The binder covers a surface of an archaeal GTP-binding protein where strands, helices and loops meet. Charged side chains line one part of this surface, and aromatic and aliphatic ones make up much of the rest. The binder is a 74-residue minibinder that lays two helices across it.

Target sequence: MIEPRRLKTKICLVGEHAVGKTSLIRRYVLDEFDDRYIVTLGAKVSKKEMDITTPDGVPVHMDMTIWDIMGSKGFRELLREAYFHGAQGILAACDLTRYETLEDLDSWVESVFRTVGEIPVVFAVNKCDLKDQGTFGEEQIKLAVEGFDSAWYLTSAKTGENVEALFRALASIIARSTLGK

Starting binder sequence: NEEEIIEILEKMEEYSEGLVGLLRLIYRLWEKVQNDGGDDAELYKMVIGFLILWAKVIIEELFRLRSRYNELVQ

All structures and binding effects described here are computed predictions, not measurements. Each step edits the parent sequence, meaning the best binder so far, and is compared with it.

What does Leu25Ile/Leu53Thr do to the starting design? The pair is predicted to impair binding and is dropped. In the parent sequence, Leu25 on the first helix touches target Asp34 and Ile38, while Leu53 on the second meets target Ala82 and His85. The variant has no reliable placement, so its contacts are unknown. Both replacements branch near the backbone, which may suit these helices less well.

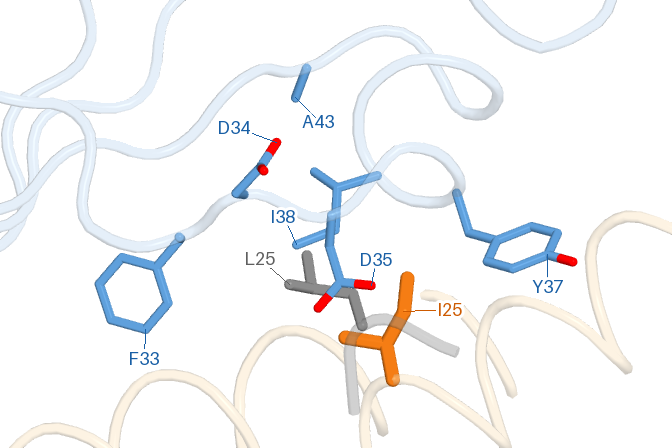
Leu25Ile near target Asp34 and Ile38, with the old side chain gray, the new one orange and target residues blue. Here and below, any dashes link polar atoms that lie close in one sampled model; the description keeps to bonds found in a majority of the models.

How does Leu25Phe/Met46Phe fare? The modelled interaction gets much stronger, and both edits enter the parent sequence. Binder Phe25 keeps leucine's partners and adds target Phe33 and Tyr37. On the second helix, Phe46 retains target Lys8 and Thr65 and also reaches Thr9 and Lys10. The rings probably cover the surface more fully, though their contributions cannot be separated here.

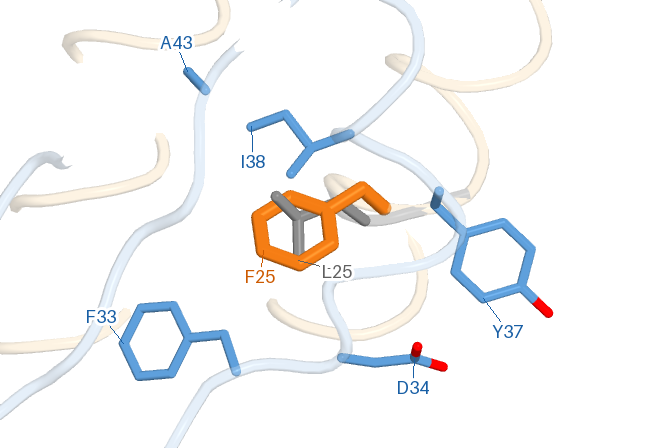
Leu25Phe beside target Phe33, Asp34, Tyr37 and Ile38.

What follows from Leu29Phe/Asp40Met? The modelled interaction gets weaker, so neither edit stays. Binder position 29 touches target Phe33 either way. Met40 rests against target Lys47 and removes a negative charge near target Glu49. However, binder Phe25 loses target Phe33, and binder Tyr15 and Tyr44 lose hydrogen bonds, which may outweigh that relief.

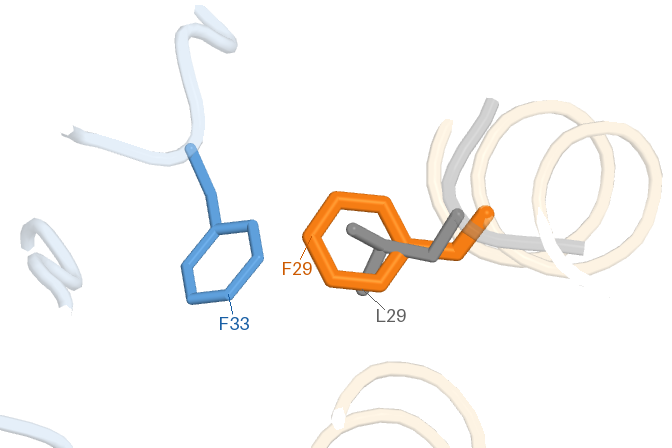
Leu29Phe next to target Phe33.

Does Glu14Thr/Glu61Phe help or hurt? This step is predicted to impair binding severely and is discarded. Binder Glu14 only grazes target Gly74 and Phe75, and binder Glu61 lies against target Leu78. The variant cannot be positioned with confidence, and these modest old contacts do not explain so large an effect.

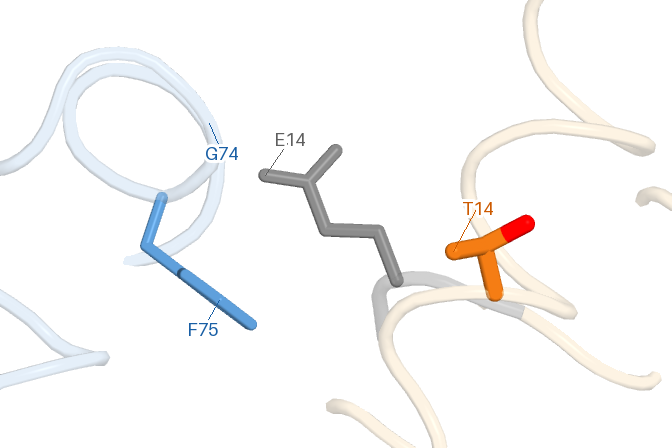
Glu14Thr near target Gly74 and Phe75, with the variant overlaid on the parent's pose.

What happens with Tyr15Ser/Val47Asp? The modelled interaction gets far weaker, and the parent sequence stands. Binder Tyr15 contacts target Phe75 and Leu78 and hydrogen-bonds to the Gly74 backbone; binder Val47 sits among target Phe33, Thr65 and Trp67. No dependable arrangement emerges for the variant. Losing a ring and putting charge into a largely nonpolar site are both plausible costs.

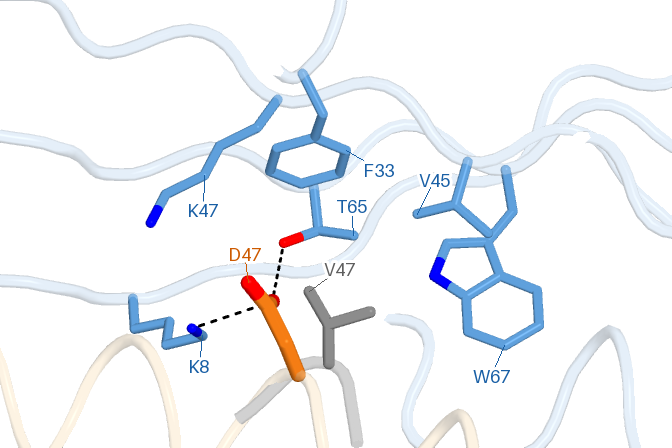
Val47Asp among target Phe33, Val45, Thr65 and Trp67.

And Phe50Tyr/Leu51Asp, midway along the second helix? These edits are predicted to impair binding greatly and are left behind. Binder Tyr50 keeps phenylalanine's contacts with target Lys10, Trp67, His85 and Gly86, but Asp51 hardly reaches target Trp67, against which leucine rested. Binder Tyr15 and Tyr44 also lose hydrogen bonds. A carboxylate beside the target's ring is the likelier culprit, although it is not tested alone.

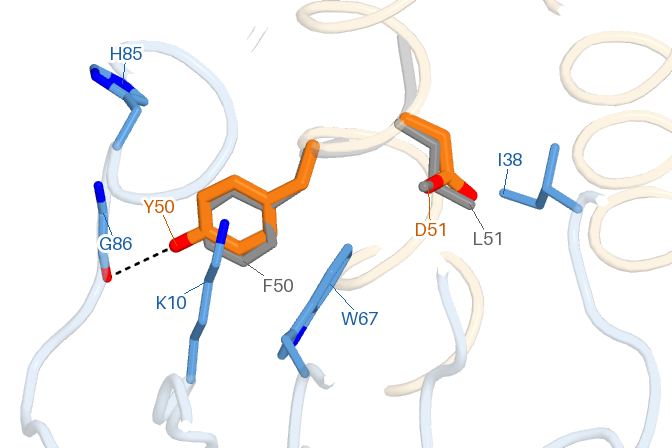
Phe50Tyr/Leu51Asp with target Lys10, Trp67, His85 and Gly86.

Where does Asp36Ser/Leu43Asp lead? It is predicted to improve binding, and both edits are carried forward. Binder position 36, in a loop, has no lasting target contact before or after. Leu43 lay against target Lys8, Lys47, Asp63 and Thr65; Asp43 forms salt bridges with both lysines, and binder Asp39 gains one to Lys8. These may help, but target Glu49 and Asp63 bring like charges close, and the loop edit could also contribute.

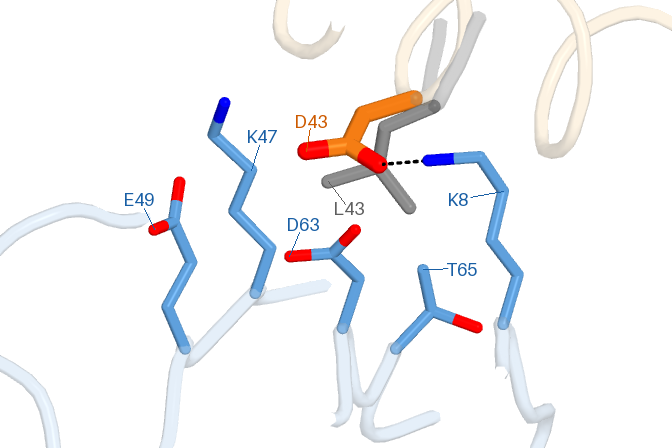
Leu43Asp amid target Lys8, Lys47, Glu49 and Asp63.

What if Phe25Leu/Asp43Leu restores the starting leucines? The modelled interaction gets much weaker, so the parent sequence is retained. Binder Phe25 now touches target Phe33, Asp35 and Ile38, whereas Leu25 keeps only Ile38. Leu43 still meets target Lys8 and Asp63 but cannot form salt bridges. Either loss could matter.

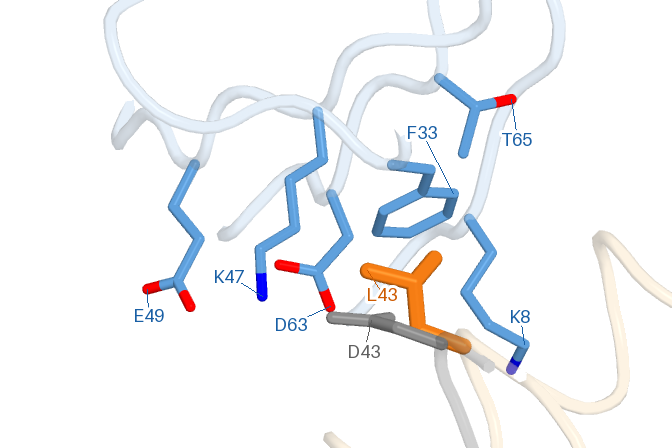
Asp43Leu facing target Lys8, Lys47 and Asp63.

How does Glu42Asp/Asp43Leu compare? Predicted binding is about the same, and the edits are not adopted. Binder Asp42 settles against target Lys8, which glutamate only brushed, while Leu43 trades salt bridges for packing against target Lys8, Lys47, Asp63 and Thr65. Since leucine is tolerated here, losing binder Phe25 probably explains much of the previous step.

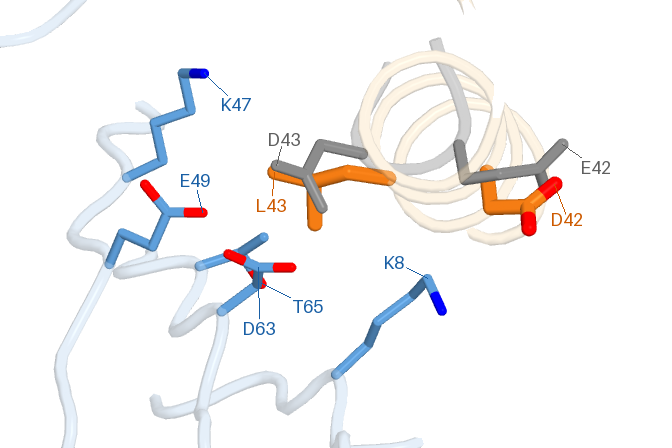
Glu42Asp/Asp43Leu near target Lys8, Lys47, Asp63 and Thr65.

What comes of Asp39Phe/Asp43Thr? The modelled interaction is essentially unchanged, and the parent sequence stays. Binder Phe39 gives up salt bridges to target Arg6 and Lys8 but lies across those residues, Leu7, His61 and Asp63. Thr43 likewise loses its bridges and hydrogen-bonds to target Asp63. New contacts and the removal of these acids from an area with like charges seem to balance the lost attraction.

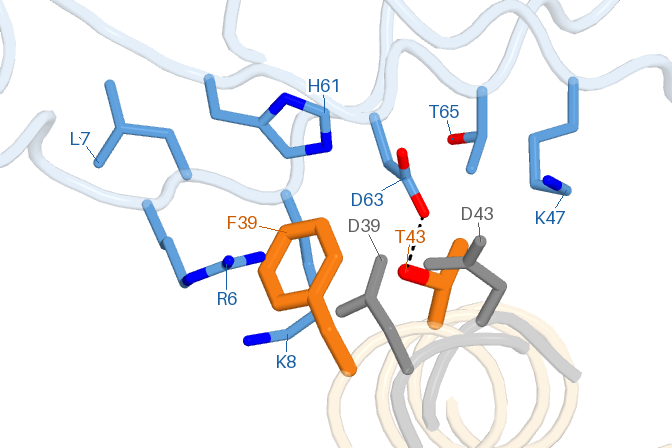
Asp39Phe/Asp43Thr beside target Arg6, Lys8, His61 and Asp63.

Which way does Phe25Trp/Glu61Ile move things? It is predicted to impair binding sharply and is set aside. Binder Trp25 leaves target Phe33, Asp35 and Ile38 for Tyr37, Ala43 and Val45, suggesting that the larger ring does not fit phenylalanine's place. Ile61 only skims target Leu78 and Leu79, whereas glutamate rested on Leu78, so both edits may contribute.

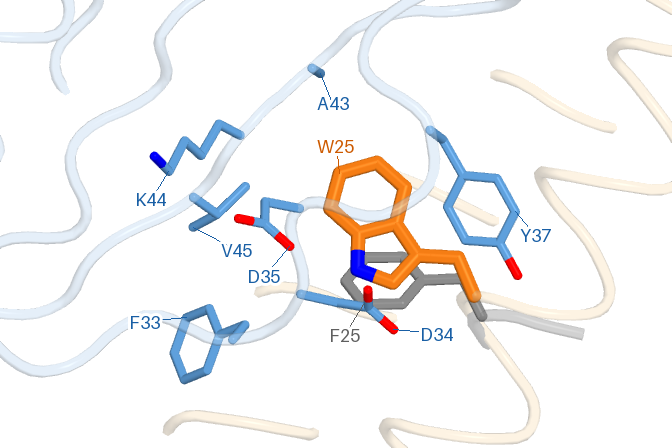
Phe25Trp with target Phe33, Tyr37, Ala43 and Val45.

What is the effect of Asp43Thr/Trp54Met? The modelled interaction gets weaker, and neither edit is kept. Binder Trp54 nestles among target Leu41, Ala43, Trp67, Leu79, Ala82 and Tyr83 and hydrogen-bonds to the Ala82 backbone. Methionine retains only Leu79. Binder Thr43 replaces salt bridges with hydrogen bonds to target Lys8 and Asp63 and was tolerated earlier, which points to the missing tryptophan.

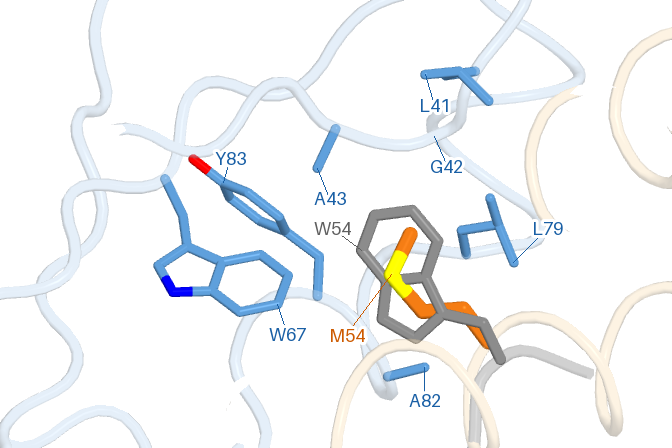
Trp54Met among target Leu41, Trp67, Leu79, Ala82 and Tyr83.

How about Ile58Glu/Glu61Val? The pair is predicted to impair binding heavily and goes no further. Binder Ile58 and Glu61 contact target Phe75 and Leu78, respectively. The variant's position is uncertain, but charge beside Phe75 is plausibly unfavorable. Every step replacing binder Glu61 has fared badly, though always alongside another edit.

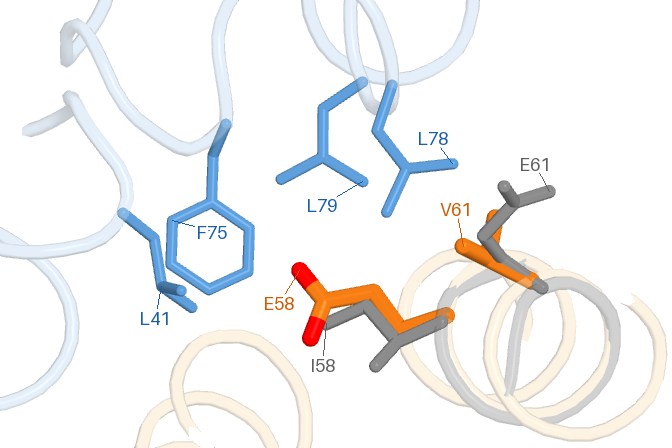
Ile58Glu/Glu61Val near target Phe75, Leu78 and Leu79, superimposed on the parent's pose.

Does Phe46Tyr/Val57Met change the picture? The modelled interaction gets weaker, leaving the parent sequence in place. Binder Tyr46 keeps most of phenylalanine's packing and adds hydrogen bonds to target Gln88 and the backbone of Lys8 and Lys10. Met57 touches target Ala82 instead of valine's partners, Leu78 and Leu79. The new bonds may not repay that loss or the cost of stripping water from polar groups.

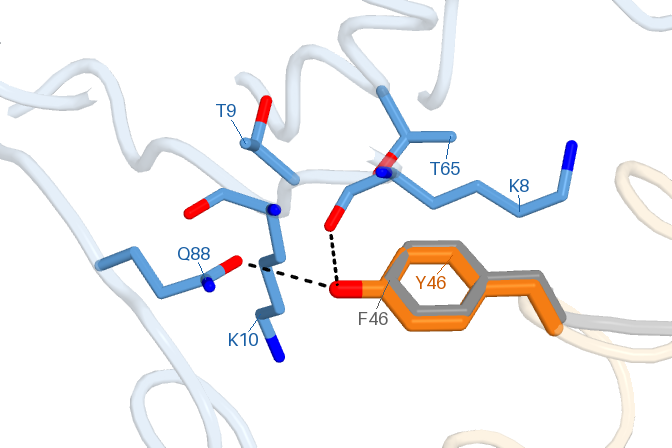
Phe46Tyr beside target Lys8, Thr9, Lys10, Thr65 and Gln88.

What if Trp54Ile/Ile58Trp swaps two residues a helical turn apart? The swap is predicted to impair binding greatly and is not retained. It takes binder Trp54 from its pocket by target Trp67 and Tyr83, and adds bulk where Ile58 met target Phe75. Without a trustworthy placement the new contacts are unknown, but the relocated ring apparently cannot compensate.

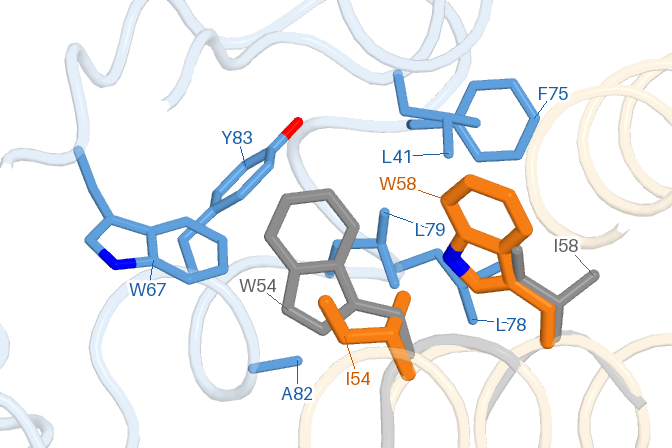
Trp54Ile/Ile58Trp overlaid on the parent's pose, near target Trp67, Phe75, Leu79 and Tyr83.

How does Gly21Ala/Phe50Gln turn out? The modelled interaction gets weaker, and the edits are dropped. Binder Ala21 makes fuller contact with target Tyr37 than glycine did. Gln50 still touches target Lys10 and Trp67 and hydrogen-bonds to the lysine, but loses Gly86, while binder Phe25 loses target Asp35. An aromatic face may suit position 50 better, though the alanine could share responsibility.

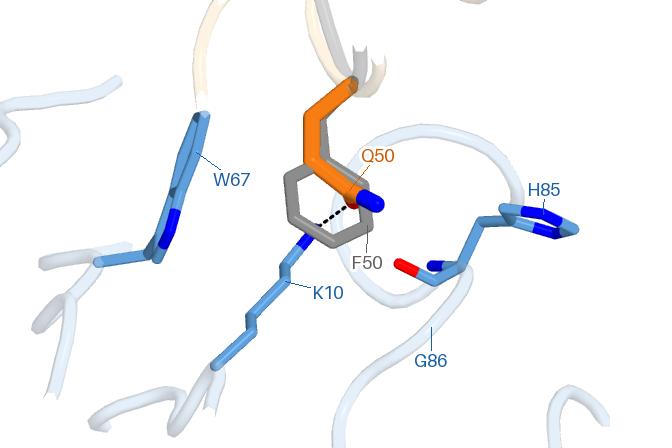
Phe50Gln with target Lys10, Trp67, His85 and Gly86.

The best design overall carries Leu25Phe/Asp36Ser/Leu43Asp/Met46Phe. Its modelled interaction is much stronger than that of the starting design, and its interface is predicted with confidence.

Final binder sequence: NEEEIIEILEKMEEYSEGLVGLLRFIYRLWEKVQNSGGDDAEDYKFVIGFLILWAKVIIEELFRLRSRYNELVQ

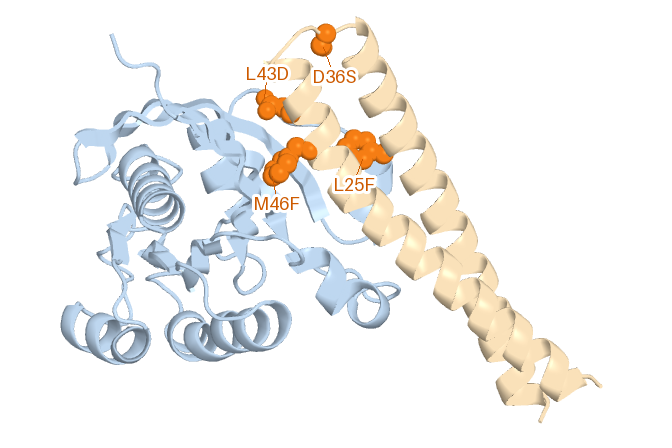
The final complex, with the target pale blue, the binder pale orange and side chains that differ from the start as orange spheres.

The predictions favor a binder with well-fitted aromatic side chains: Phe25 against target Phe33 and Ile38, Phe46 along the target strand from Lys8 to Lys10, Phe50 beside target Trp67, and Trp54 filling the pocket by target Ala82 and Tyr83. Around them, they favor keeping binder Val47, Leu51, Leu53, Val57 and Ile58 nonpolar and leaving Tyr15 and Glu61 in place. Binder positions 39 and 43 face mixed charges and are more permissive: aspartates form salt bridges there, but some uncharged combinations do about as well.

Because the edits come in pairs, these preferences remain inferences. They argue against acidic side chains at binder positions 47, 51 and 58, a smaller or larger replacement for Phe25, removing or relocating Trp54, and giving up nonpolar contact for extra hydrogen bonds in the middle of the interface.